How does a binder grip a surface where greasy and charged groups lie side by side? This site on a DUF2249 domain-containing protein from Betaproteobacteria mixes leucine, valine and isoleucine, which favor burial, with glutamate, glutamine, histidine and arginine, which need polar partners when they lose their water. The binder is a nanobody. All structures and effects on binding here are computer predictions, not measurements.

Target sequence: MTGAGAPGARTWNADDGLHVDVRGLQAPQPLVLILQMVHEVGPHGVLIVHHDRDPLLLYPELVQIGWWAERIPGEPGEVRLRLAAAP

Starting nanobody: QVQLVESGGGLVQAGGSLRLSCAASRRTDGGFTIAWFRQAPGKEREFVAKIFWFVPITTYGDSVKGRFTISRDNAEYLVYLQMDSLKPEDTAVYYCAARYAADADDFLPYNIYWGQGTQVTVSS

Computed backbone of the complex, before any changes:
Amino acid sequence: MTGAGAPGARTWNADDGLHVDVRGLQAPQPLVLILQMVHEVGPHGVLIVHHDRDPLLLYPELVQIGWWAERIPGEPGEVRLRLAAAP
Amino acid sequence: QVQLVESGGGLVQAGGSLRLSCAASRRTDGGFTIAWFRQAPGKEREFVAKIFWFVPITTYGDSVKGRFTISRDNAEYLVYLQMDSLKPEDTAVYYCAARYAADADDFLPYNIYWGQGTQVTVSS
Repeated sequence: MTGAGAPGARTWNADDGLHVDVRGLQAPQPLVLILQMVHEVGPHGVLIVHHDRDPLLLYPELVQIGWWAERIPGEPGEVRLRLAAAP
Repeated sequence: QVQLVESGGGLVQAGGSLRLSCAASRRTDGGFTIAWFRQAPGKEREFVAKIFWFVPITTYGDSVKGRFTISRDNAEYLVYLQMDSLKPEDTAVYYCAARYAADADDFLPYNIYWGQGTQVTVSS
């Protein structure tokens, strides 16, 4: 489903990767969108997630599919994550 | 309530193939994952395979990678486990398990529903 993140989700490309802002979205939409974008960018892509909370249950799903999340600096009140395939 | 019905188990010779099915009693368009687990006598329940409903991501337990394939039929709300190159150590009761998305205040699904299981026996 290509429209899963349409309202309230914004994506853009930057030097550090493909960005997605899931702040303000209700469960389970942040997790659904993040996993869909992980699939779309493929094993060589980088995804930068802008979140309003620490998505503790996302991390085991990423590990299971060979991906890793790193917390990086963000705005106050933001959880910003860099997602990429694990080495 | 969600009921899961497994089918397709049976007796098969080593090297053979078998396809298991898991039918959910309610639509899975709100579902998160369906997974297969198995349990041999005297052993702990073991993860076999998982598929997400909203994205074509699958994962497999190490002991079955390359031999088993999980897939789904969205039109019929069915999930399949194709088991190829079967070995005697694959003998077990196979369970499907489904997780459904929780309500709007929850990030991840809470509800896990289990089927009653189907026996697979692989003879040498």

Numbering runs sequentially along each chain and follows no antibody scheme. Residues are the nanobody's unless marked as the target's. Each mutant is made from, and compared with, the best design so far, called the incumbent.

## Paired changes in CDR2 and CDR3

What comes of Phe54→Trp + Pro56→Gln + Phe107→Asp + Leu108→Tyr? Predicted affinity is far lower. In the starting design, Phe54 lies against target Val32 and Leu35 and makes a backbone hydrogen bond to target Gln36, while Pro56 meets target His39. Phe107 and Leu108 only graze the target. The mutant cannot be placed reliably, so the loss cannot be traced to any one substitution.

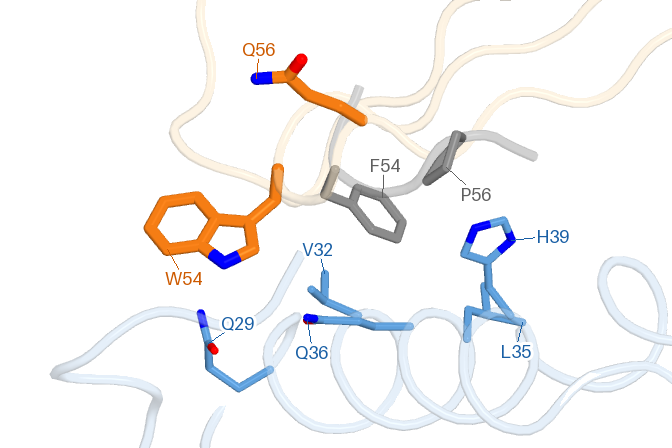
Phe54→Trp + Pro56→Gln, with old side chains in gray, new ones in orange, and target residues including Val32, Leu35 and His39 in blue. In every panel, a dashed line is a polar contact in that particular model; the description keeps to bonds found in a majority of the models.

## Serine at position 57

How does Ile57→Ser fare? Predicted binding is greatly reduced. Ile57, in CDR2, rests against target His39 and Ile65, and with serine no dependable binding arrangement emerges. A small hydroxyl side chain probably cannot replace isoleucine's hydrocarbon surface.

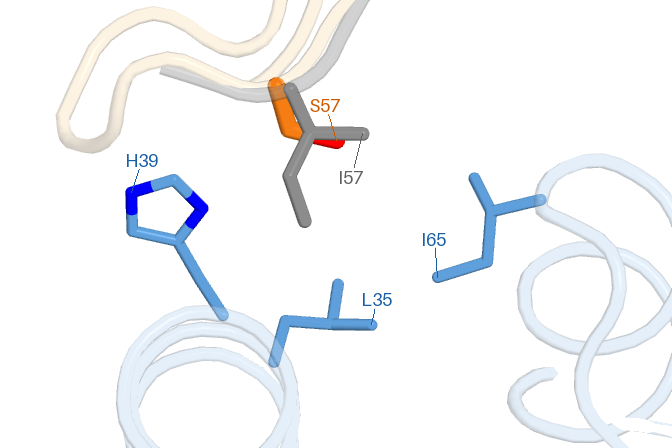
Ile57→Ser, overlaid on the incumbent's pose, with target Leu35, His39 and Ile65.

## Changes across all three loops

What happens with Phe32→Leu + Phe52→Met + Ile57→Val + Arg99→Ser? Predicted affinity is much lower. The substitutions remove the Phe32 ring from target Leu31 and the Phe52 ring from target Leu35 and Glu61. They also shorten Ile57 and delete a positive charge near target Glu61. Lost packing is a plausible cause, but the new contacts are uncertain.

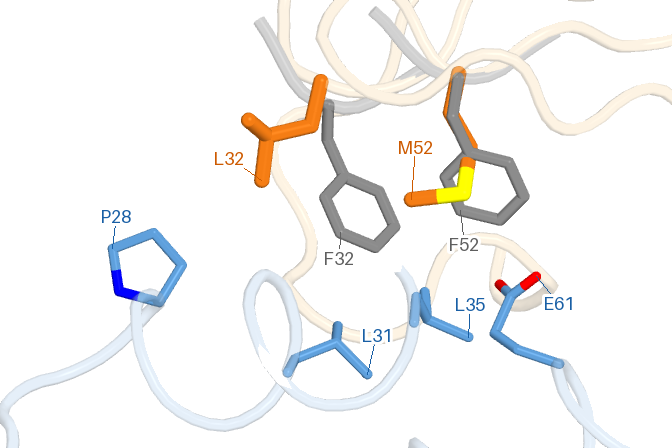
Phe32→Leu + Phe52→Met, overlaid on the incumbent's pose, with target Leu31, Leu35 and Glu61.

## Position 57 together with CDR3

And Ile57→Ala + Arg99→Asp + Asp106→Trp + Phe107→Val? Predicted binding is sharply reduced, and the starting design remains the incumbent. No trustworthy pose is available to explain it. Alanine, like serine, may be too small at position 57, and Asp99 could repel target Glu61. The original Asp106 and Phe107 merely brush target Ala27 and Arg53, respectively.

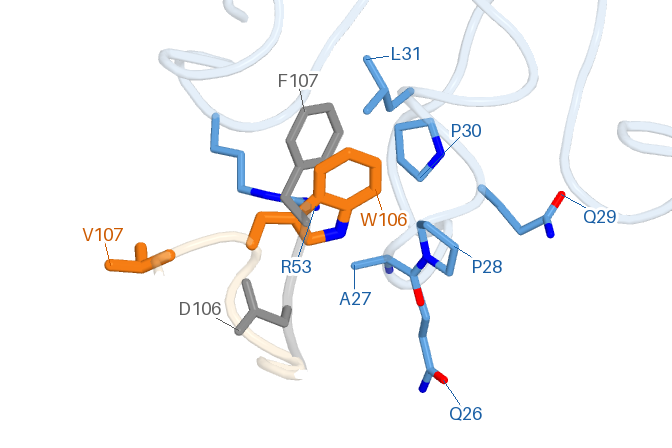
Asp106→Trp + Phe107→Val, overlaid on the incumbent's pose, with target Ala27, Pro28 and Arg53.

## Tyrosine at position 52

Does Phe52→Tyr make a difference? Predicted affinity is higher, and this mutant becomes the incumbent. The CDR2 ring still sits against target Leu35 and Glu61, and the residue now also hydrogen-bonds to that glutamate. Tyrosine seems to suit this boundary by offering a ring to the leucine and a hydroxyl to the carboxylate. Nearby, Phe54 gains packing against target Gln36, and Thr59 against target Ile65.

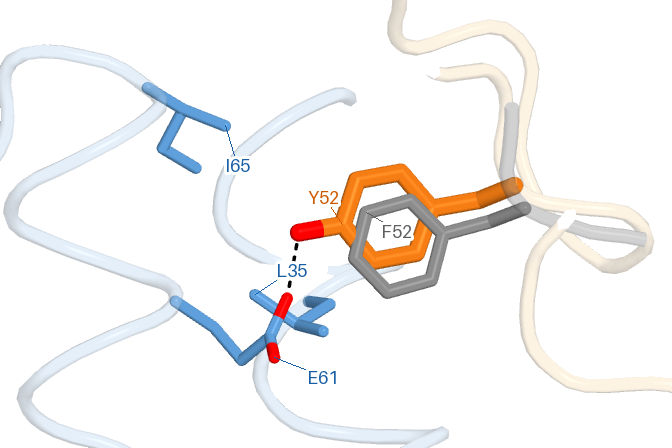
Phe52→Tyr with target Leu35, Glu61 and Ile65.

## Replacing small residues

What follows from Gly31→Ala + Ala101→Phe + Ala102→Lys + Ala104→Asp? Predicted binding is improved, and all four substitutions pass into the incumbent. In CDR3, Ala101 reaches only target Pro28, whereas Phe101 also covers target Val32. Tyr52 gains contact with target Ile65, while Tyr110 leaves target Leu31. The other new residues make no lasting contact, so hydrophobic burial by Phe101 is a reasonable explanation, though no mutant isolates it.

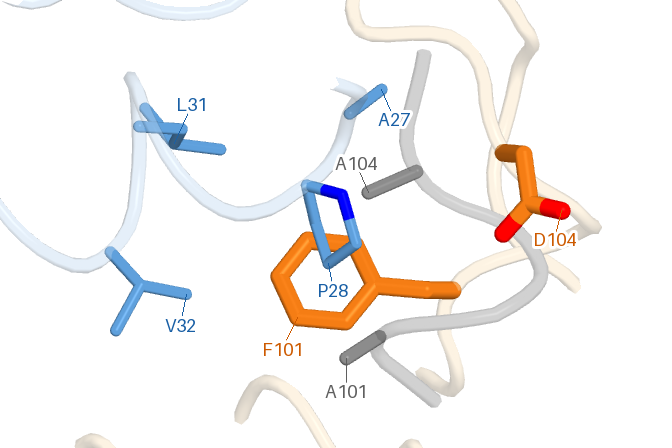
Ala101→Phe + Ala104→Asp with target Ala27, Pro28, Leu31 and Val32.

## CDR1 and CDR2 together

Where does Phe32→Met + Lys50→Arg + Pro56→His + Thr59→Trp lead? To far lower predicted affinity. In the incumbent, Phe32 touches target Leu31 and Glu61, and Lys50 forms a salt bridge with target Glu61 and a hydrogen bond with target Gln64. Pro56 and Thr59 meet target His39 and Ile65, respectively. Larger CDR2 side chains may crowd these helices, but the mutant's placement is too uncertain to tell.

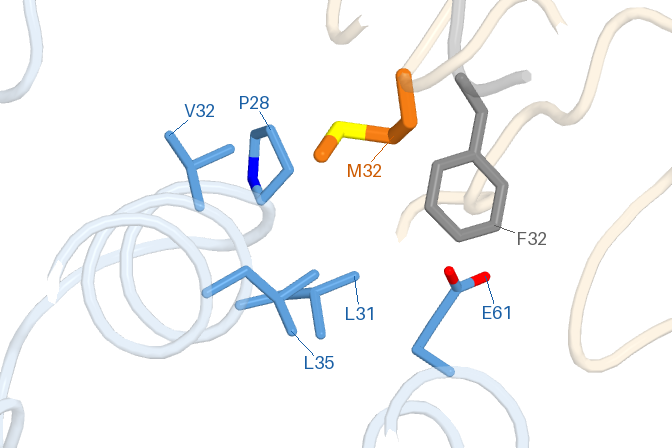
Phe32→Met with target residues including Leu31, Leu35 and Glu61.

## Four phenylalanines

What is the effect of Phe32→Leu + Phe54→Ala + Phe101→Gln + Phe107→Val? Predicted binding is greatly reduced. Leu32 keeps target Leu31 but loses target Glu61. Ala54 keeps target Val32 but loses target Leu35 and the backbone hydrogen bond. Gln101 leaves target Val32 and lies against target Ala27, Pro28 and Leu57, while Val107 trades target Arg53 and Asp54 for target Leu56. The new contacts apparently cannot replace broad rings over the hydrophobic patch, although individual contributions are unresolved.

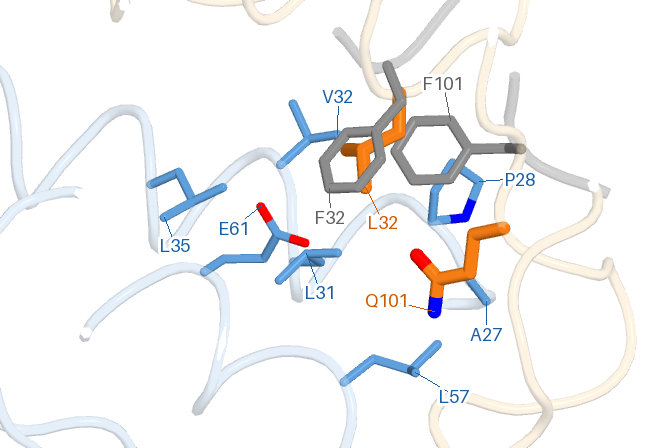
Phe101→Gln + Phe32→Leu with target residues including Pro28, Leu31, Val32 and Leu57.

## Proline at position 107

What about Phe107→Pro alone? Predicted binding is essentially unchanged, and the incumbent keeps phenylalanine. Proline gives up the ring's contacts with target Arg53 and Asp54, and Asp106 loses its packing against target Ala27. These loop contacts therefore seem to contribute little.

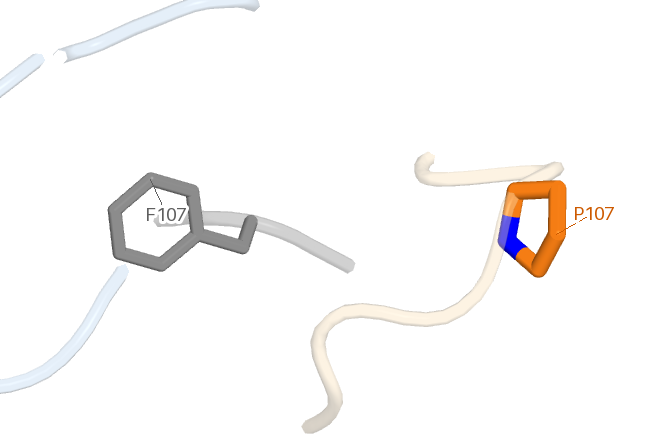
Phe107→Pro, with the incumbent overlaid on the mutant's pose and no target residue near enough to draw.

## Position 56 together with CDR3

How does Pro56→Tyr + Phe101→Pro + Asp106→Gln + Phe107→Leu compare? Its predicted affinity is much lower. Tyr56 only skims target His39, and Pro101 retains target Pro28 but not target Val32. Gln106 still touches target Arg53 but lacks aspartate's salt bridge to it, and Leu107 has no stable partner. Since losing the Phe107 contacts is tolerated alone, the other losses are likelier causes.

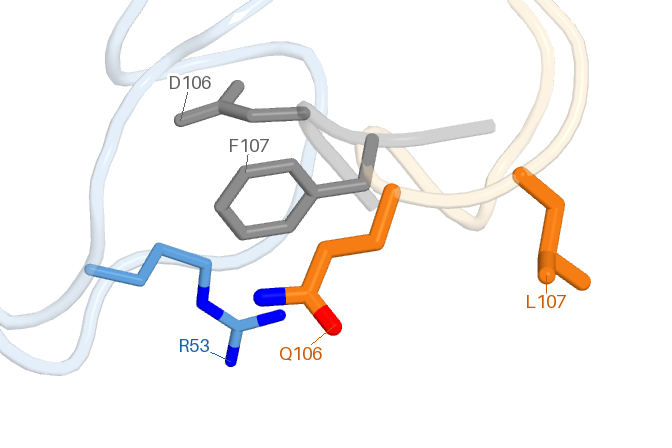
Asp106→Gln + Phe107→Leu with target Arg53, the incumbent overlaid on the mutant's pose.

## Serine at position 103

Does Asp103→Ser matter? Predicted binding stays about the same, and the substitution is not kept. Neither side chain holds a contact with the target, which suggests that this CDR3 charge is dispensable at the interface.

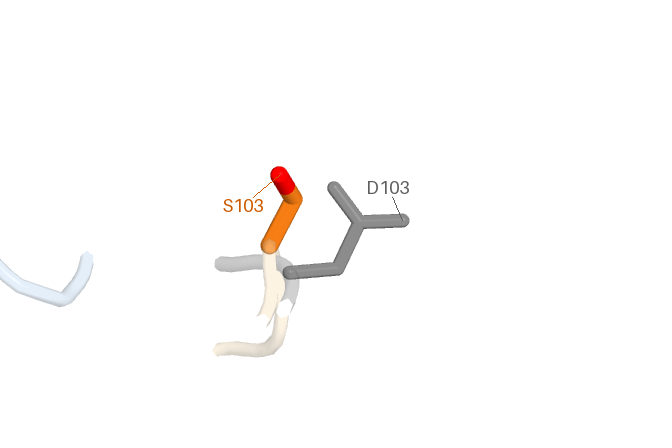
Asp103→Ser, with no target residue within drawing range.

## Position 52 and three aspartates

What does Tyr52→Arg + Asp104→Ile + Asp105→Val + Asp106→Met do? It leaves predicted binding severely reduced. Arginine could in principle pair with target Glu61, but no credible pose emerges. The mutant gives up both the ring against target Leu35 and Ile65 and the charge that pairs with target Arg53, and either might matter. Asp104 and Asp105 have little or no contact to lose.

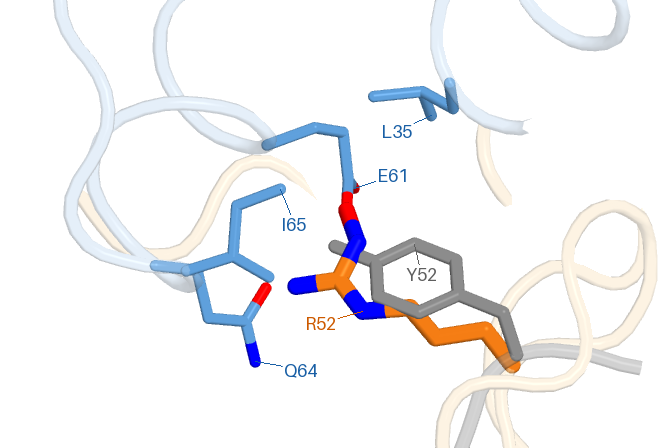
Tyr52→Arg with target Leu35, Glu61, Gln64 and Ile65.

## Lysine at 52, glutamate at 106

How does the design respond to Tyr52→Lys + Asp104→Ile + Asp106→Glu + Leu108→Ile? Predicted affinity is again far lower. Position 106 stays acidic this time, and Leu108 has only a glancing contact with target Leu57 to lose. Suspicion falls on the missing tyrosine, but this mutant and the previous one also share Ile104, and neither yields reliable contacts.

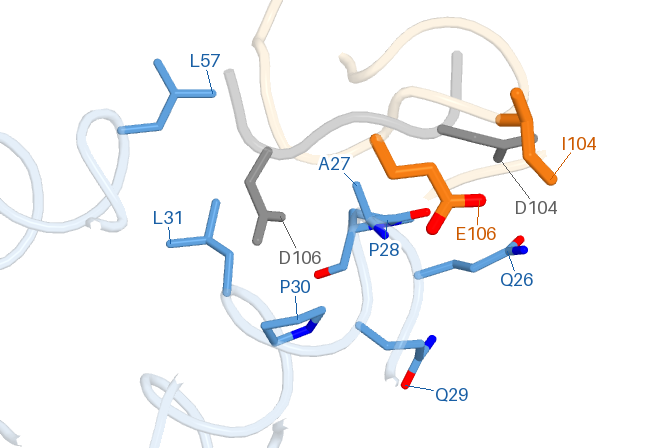
Asp106→Glu + Asp104→Ile, overlaid on the incumbent's pose, with target Ala27, Pro28 and Leu57.

## Tyrosine at position 57

What results from Ile57→Tyr? Predicted binding is reduced. Tyrosine preserves the packing against target His39 and Ile65 and adds a hydrogen bond to that histidine's backbone, and CDR3 gains contacts too. However, Phe54 loses its backbone hydrogen bond to target Gln36, Val55 leaves target His39, and Thr59 leaves target Ile65. The larger ring appears to fit at the expense of its CDR2 neighbors.

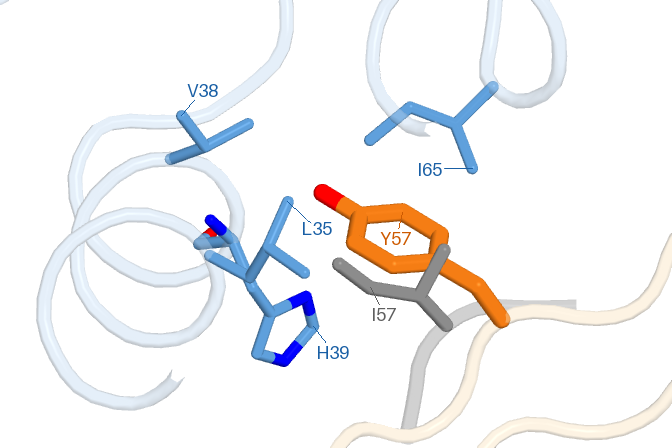
Ile57→Tyr with target Leu35, Val38, His39 and Ile65.

## Serine at position 33

Does Thr33→Ser shift the balance? Predicted affinity is about level, so threonine stays. This CDR1 position makes no persistent target contact in either form, so the missing methyl group presumably costs little.

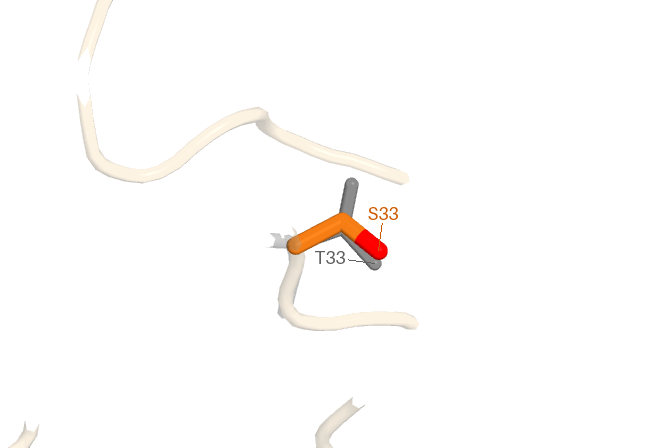
Thr33→Ser, with no target residue close enough to show.

## Histidine at position 50

How does Lys50→His turn out? Predicted binding is roughly unchanged, and the incumbent retains lysine. The salt bridge to target Glu61 and the hydrogen bond to target Gln64 give way to simple packing against that glutamine. The bridge may be expendable because, in the incumbent, Tyr52 and Arg99 also engage target Glu61.

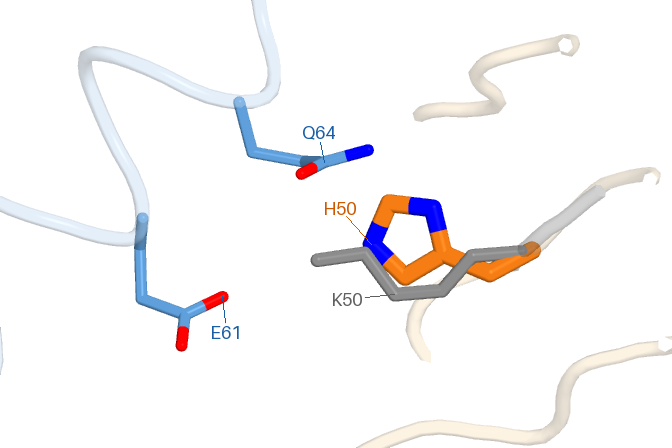
Lys50→His with target Glu61 and Gln64.

## CDR2 together with position 99

What happens with Tyr52→Glu + Val55→Leu + Pro56→Gly + Arg99→Lys? Predicted affinity is much lower. The substitutions replace Tyr52 and Arg99, partners of target Glu61, and alter the stretch that lies against target Gln36 and His39. Glu52 may repel the target's glutamate and glycine may loosen the loop, but without a settled pose both ideas remain conjecture.

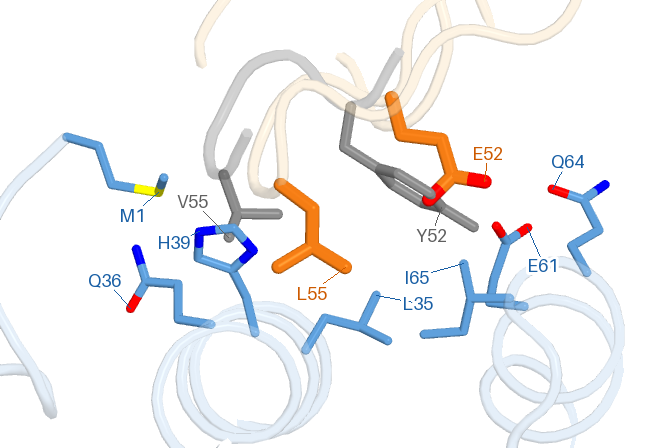
Val55→Leu + Tyr52→Glu with target residues including Leu35, Gln36, His39 and Glu61.

## The resulting design

The best design carries Gly31→Ala + Phe52→Tyr + Ala101→Phe + Ala102→Lys + Ala104→Asp. Its predicted affinity is far higher than the starting nanobody's, although confidence in its modelled interface is only moderate.

Final sequence: QVQLVESGGGLVQAGGSLRLSCAASRRTDGAFTIAWFRQAPGKEREFVAKIYWFVPITTYGDSVKGRFTISRDNAEYLVYLQMDSLKPEDTAVYYCAARYFKDDDDFLPYNIYWGQGTQVTVSS

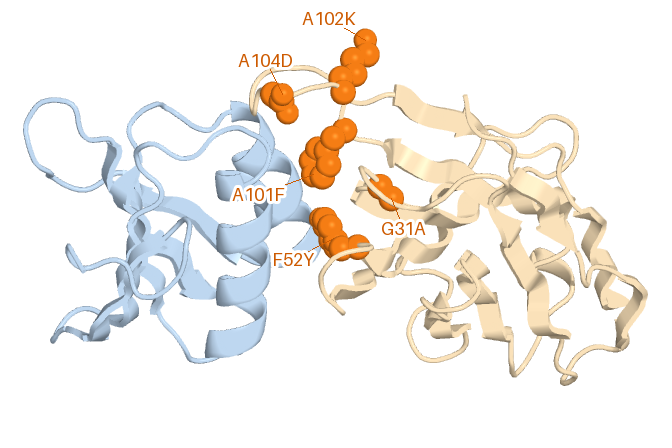
The final complex, with the target in pale blue, the nanobody in pale orange and side chains that differ from the start as orange spheres.

## What this target asks of a binder

The predictions favor aromatic cover over target Pro28, Leu31, Val32 and Leu35, with a polar partner for target Glu61. The clearest evidence lies in CDR2. Position 52 favors tyrosine, which both packs and hydrogen-bonds, and position 57 favors the medium-sized, hydrophobic isoleucine over serine or tyrosine. Phenylalanines at 32, 54 and 101, Pro56 beside target His39, and the salt bridges from Arg99 to target Glu61 and from Asp106 to target Arg53 also look worth keeping, though their support comes only from combined substitutions.

Positions 33, 50, 103 and 107 each tolerate the single substitution tried. The predictions argue against making position 57 small and polar or bulky and, less directly, against putting a charge at 52 or stripping several rings from the hydrophobic patch at once.